# Editing a nanobody against a Porphyromonas transposase

The target is a transposase IS204/IS1001/IS1096/IS1165 DDE domain-containing protein from unclassified Porphyromonas.

Target sequence: MPILKESNVGSYMAIDEKTIDGVCYTIISNRETSKVALTADTLRTSELRQVLSMFAVKTKMKVLSVTRDMAPNYDWLARTTFPNAYQVADKFHVLREVLEQLQSVLIRHRKRFLRWSERRIRR

Starting nanobody, numbered sequentially along the chain: QVQLQESGGGLVQAGGSLRLSCAASGTGFRIYDMGWYRQAPGKEREFVAAIGDDGYTYYADSVKGRFTISRDNAKNTVYLQMNSLKPEDTAVYYCAVYARNYRTGRYYTYWGQGTQVTVSS

In silico complex, binder last:
């Protein structure tokens, strides 16, 4: 199952990916607080759309900027999820901050996260 | 590796139409999302349209209602039908695909070389 924390959504968000032990994760994080709003062990937009539909429309509409790589999946995901947001292709600074925080969290919870990811239906 | 070949660009008068094609070839990968981007001289490359492997489409506001993206999964080919063209649509159009490499298990974005679209007034 993905890990969602809607309270971490703010005005300035980032979408990124990270590979840990051969598993690819989509990470959506708050650039102001460095807190993670979504961690999912899938890069498929069809699966992420379902997950992100669980955020309130009001929450998604308050996002002013999304920083992410230029790619068809990220352009689609960012634009459909955060329709009011400016789309910014600036991955360098976002990756550094997110990687530091995500790495420590995932290392501490690796056993539980791996068990959760093993139970997911992959497509 | 994935190789992308764009075609269909050219010179057209305002109000005209063009259809772009982009065929992906190679082995050892699976294509998920496909899309079109464009870059005018002196400007940043910008998103135009995308289509997922499930057929869901999305368009930049500037092209909605005029452009239609489609794909043929049997041919690993994405198309962009461009109608009601304006001089502002003049750009090099790039196709991009998001694909999983079976050998590494990783996802990569692959870019075409681009095809010129010129819309004269």

All structures and outcomes here come from computation, not experiment.

## 1. Y32F, D54I, Y58T

With Y32F, D54I and Y58T together, predicted binding is reduced. In the parent sequence, binder Y32 rests against target R44, binder D54 forms a salt bridge with target R49, and binder Y58 covers target W76, R79 and T80. The mutant cannot be placed reliably. Losing a charge pair or an aromatic surface could explain this, but no edit is isolated.

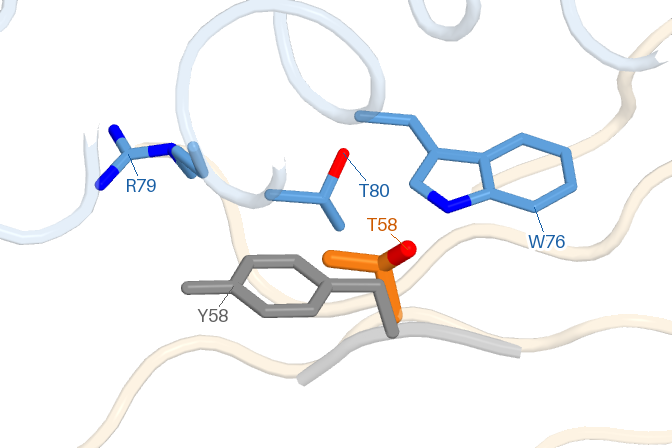
Y58T overlaid on the parent pose near target W76, R79 and T80, with the old side chain gray, the new orange and target residues blue. The close-ups each come from a single predicted structure, whose polar contacts are dashed; the description keeps to bonds found in a majority of the models.

## 2. Y56F

Y56F leaves predicted binding essentially unchanged. Either ring at this CDR2 position lies against target R49 and W76, suggesting that the hydroxyl contributes little. The parent sequence keeps tyrosine.

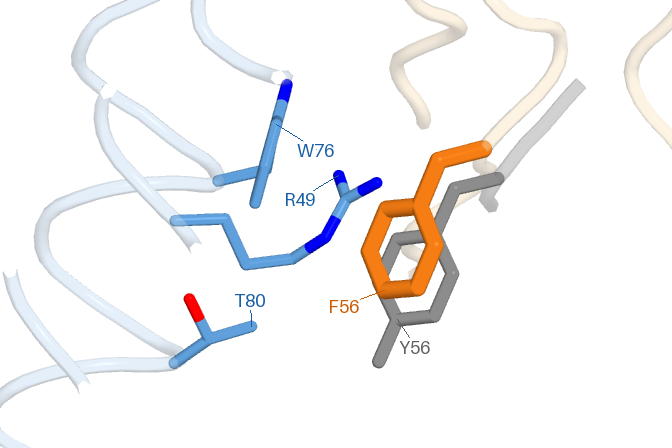
Y56F beside target R49, W76 and T80.

## 3. D54K

The modelled interface deteriorates with D54K, and the edit is dropped. The CDR2 aspartate pairs with target R49, whereas the mutant finds no dependable binding orientation. Lysine probably replaces that attraction with repulsion.

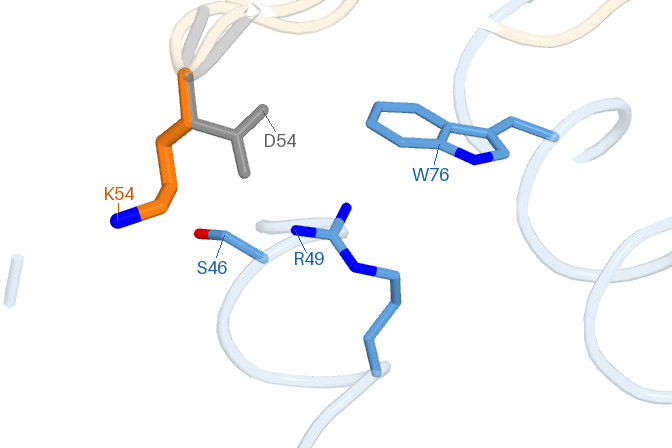
D54K overlaid on the parent pose near target S46, R49 and W76.

## 4. R100E

R100E improves predicted binding and enters the parent sequence. The CDR3 arginine has no consistent partner, and glutamate only grazes target R44, though its negative charge plausibly suits that neighbour better. Binder framework residues Y37 and F47 also gain contacts with target W76.

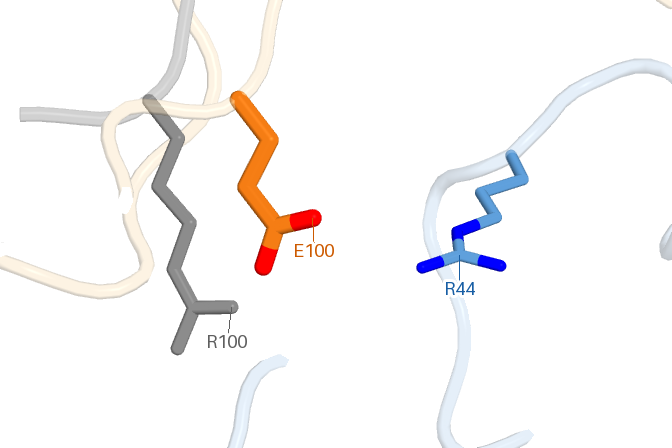
R100E near target R44.

## 5. Y32L

With Y32L, the modelled interface improves, and the edit is kept. The CDR1 tyrosine both touches and hydrogen-bonds to target R44; leucine retains only the packing. It may fit the arginine's hydrocarbon stem better, but the contacts alone do not explain the gain.

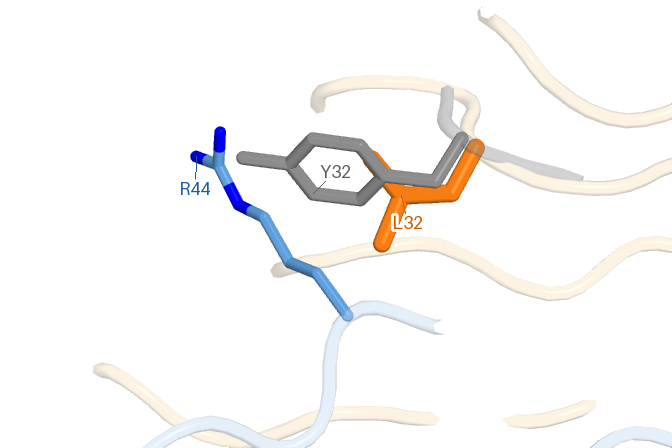
Y32L beside target R44.

## 6. Y56F

In the updated parent sequence, Y56F leaves predicted binding about the same and is not adopted. Both rings meet target R49 and T80, so the hydroxyl again seems dispensable.

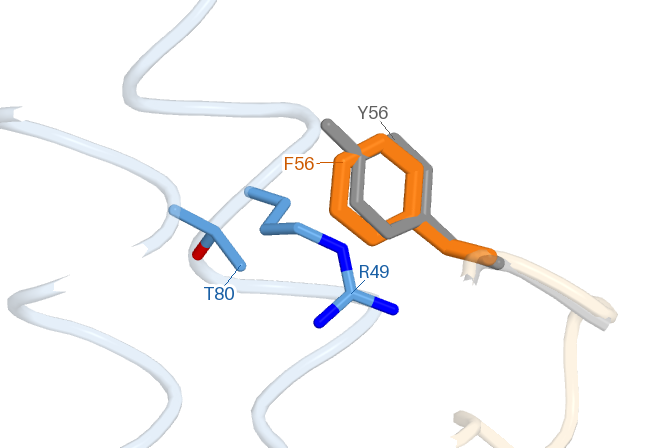
Y56F with target R49 and T80.

## 7. A96M, R106Q, Y107M

Predicted binding is effectively unchanged by the CDR3 edits A96M, R106Q and Y107M. Binder M96 adds target P72 to alanine's contact with target W76, while binder M107 keeps target L43 but loses R44. Neither residue at binder position 106 engages the target consistently. Gains and losses may cancel, and the parent sequence stands.

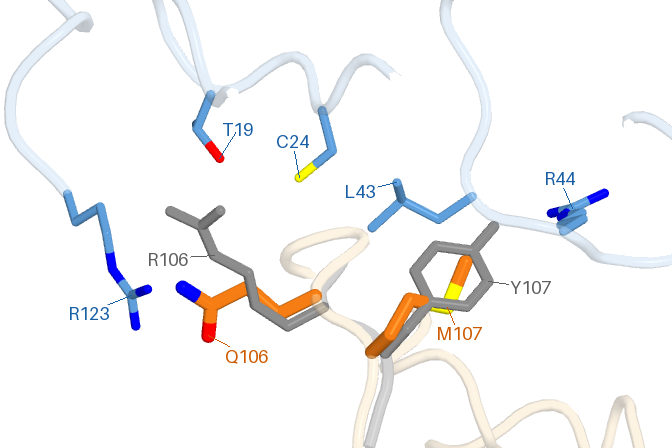
Y107M and R106Q with target T19, C24, L43, R44 and R123.

## 8. A96V

A96V improves the modelled interface and is carried forward. Alanine touches target W76, while valine reaches both P72 and W76. Its branched nonpolar side chain probably fills space beside these rings in the current pose.

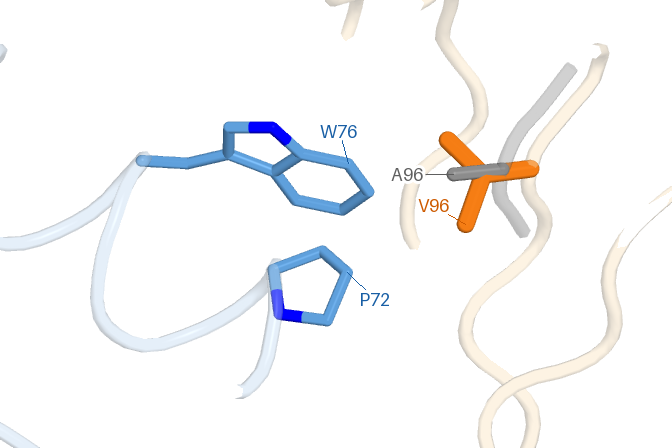
A96V beside target P72 and W76.

## 9. Y56L, V96A, T109P

Combining Y56L, V96A and T109P greatly reduces predicted binding, so none is kept. Binder positions 56 and 109 retain their partners, but position 96 loses target W76. Elsewhere, binder E100 loses a salt bridge it has by now formed with target R44, and binder Y98 loses a hydrogen bond to the target L43 backbone. Proline might distort CDR3, although its effect cannot be separated from the others.

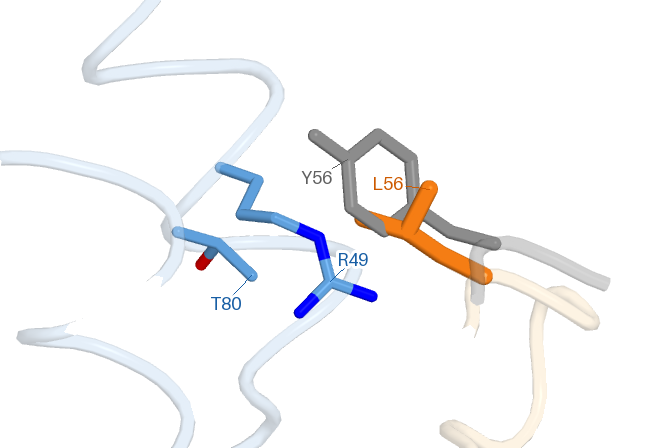
Y56L beside target R49 and T80.

## 10. D54G

Under D54G, the modelled interface deteriorates sharply, and the parent sequence stands. Glycine removes the side chain that touches target S46 and pairs with target R49, and no reliable complex emerges. Added flexibility may matter, but loss of the carboxylate is common to the isoleucine, lysine and glycine mutants.

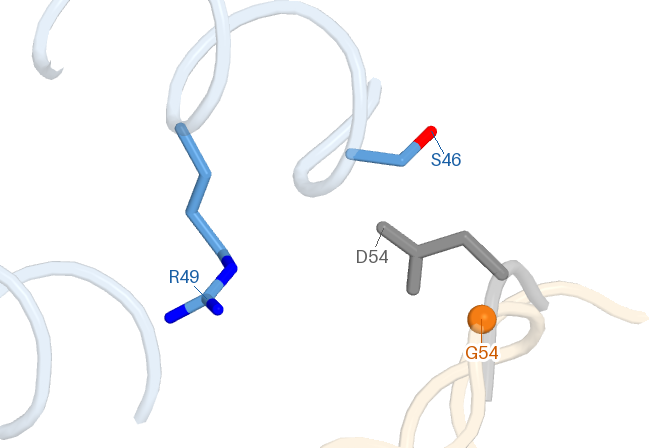
D54G near target S46 and R49.

## 11. V96A, Y98R, N101S

Predicted binding is improved by V96A, Y98R and N101S, which all join the parent sequence. Binder Y98 hydrogen-bonds to target N73 and the L43 backbone. Arginine keeps the N73 bond, lies against target A71 and adds a salt bridge to target E17. Binder position 96 gives up target W76, and position 101 still has no regular partner.

The nanobody also shifts, bringing its D33 against target P72 and N73 while its L32 leaves target R44. The new charge pair is a plausible cause of the gain, but the result belongs to all three edits.

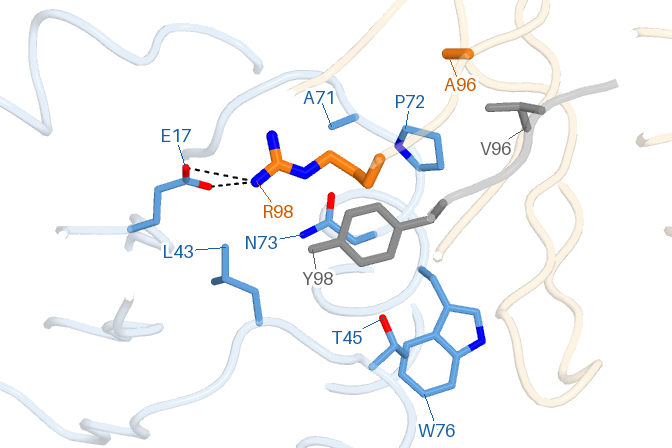
Y98R and V96A with target E17, L43, A71, P72, N73 and W76.

## 12. Y56F

After this shift, Y56F makes no appreciable difference to predicted binding. Phenylalanine preserves the contacts with target R49 and W76, which suggests that the ring does the work. Tyrosine stays.

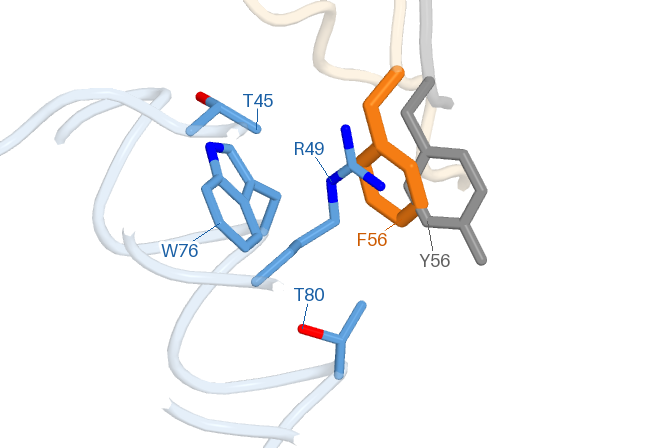
Y56F among target T45, R49, W76 and T80.

## 13. M34L, D53Y, V97W

The mutant carrying M34L, D53Y and V97W has reduced predicted binding and is set aside. Binder D53 forms a salt bridge with target R44, which tyrosine merely brushes, and neighbouring binder D54 loses its bridge to target R49. Binder positions 34 and 97 have little target contact before or after. Lost charge pairing is a reasonable explanation, though altered packing within the nanobody could contribute.

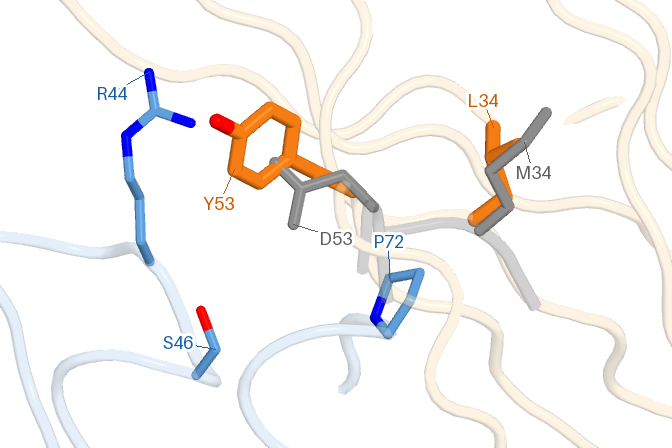
D53Y and M34L with target R44, S46 and P72.

## 14. G52A, R98A, T109S

With G52A, R98A and T109S, the modelled interface deteriorates greatly, and the mutant is discarded. Shortening binder R98 removes its salt bridge to target E17 and hydrogen bond to target N73. The pose moves, with binder A52 just reaching target T45 and R49, and binder S109 meeting target P72. The missing arginine is a likely cause, but is not tested alone.

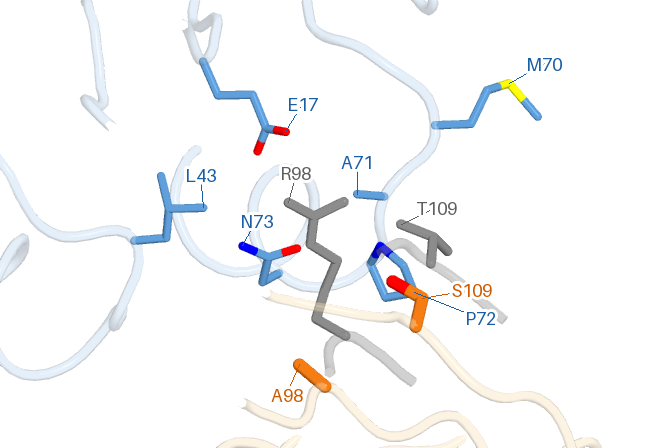
R98A and T109S with target E17, M70, A71, P72 and N73.

## 15. G52A

G52A alone improves predicted binding and is retained. Glycine makes no lasting contact, whereas alanine's methyl group sits against target T45 and W76, probably filling a small gap. Binder L32 regains target R44, and binder D53 exchanges its R44 salt bridge for hydrogen bonding to target S46. An edit that helps alone can therefore be hidden in an unfavorable combination.

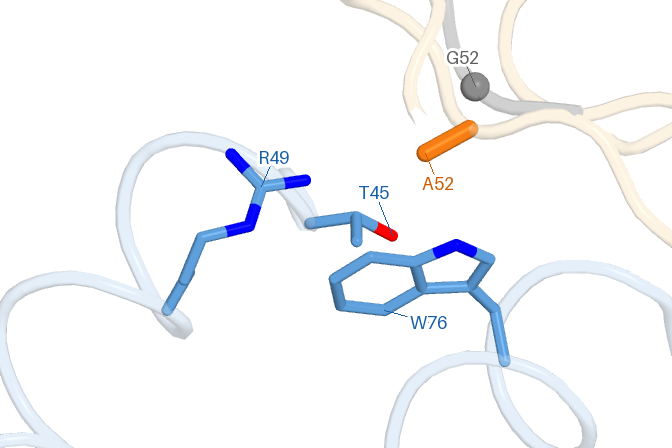
G52A near target T45, R49 and W76, with the old binder overlaid on the new pose.

## The resulting design

The best design carries Y32L, G52A, Y98R, R100E and N101S, with position 96 back at alanine. Its interface is modelled confidently, and predicted binding is greatly improved over the start.

Final sequence: QVQLQESGGGLVQAGGSLRLSCAASGTGFRILDMGWYRQAPGKEREFVAAIADDGYTYYADSVKGRFTISRDNAKNTVYLQMNSLKPEDTAVYYCAVRAESYRTGRYYTYWGQGTQVTVSS

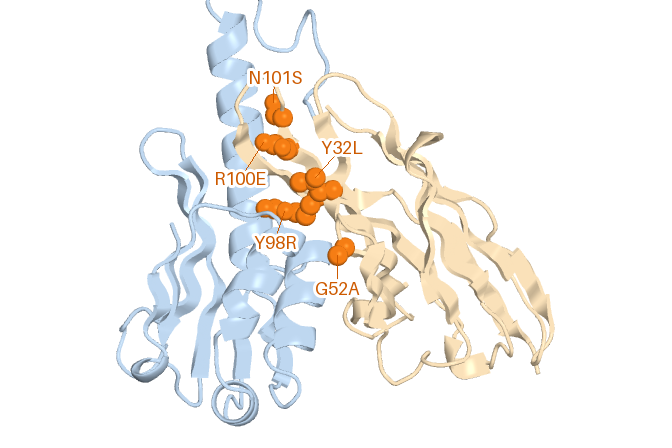
The final complex, with the target pale blue, the binder pale orange and side chains differing from the start as orange spheres.

## What this target wants

The predictions favor complementary charges: binder D54 facing target R49, binder E100 near target R44 and, on evidence from combined edits, binder R98 reaching target E17. They also favor compact nonpolar side chains, with binder L32 on target R44 and binder A52 on target T45 and W76. Binder position 56 accepts tyrosine or phenylalanine, while valine's advantage at 96 is shown only before the pose shifts.

Binder D33 hydrogen-bonds to target T45, and binder aromatics Y37, F47, Y58 and W111 cover the target stretch from M70 to T80, though none is tested individually. The predictions argue most clearly against removing the binder's negative charge at 54, and more tentatively against shortening its R98 or Y58, or placing a bulky ring at 53 or proline at 109.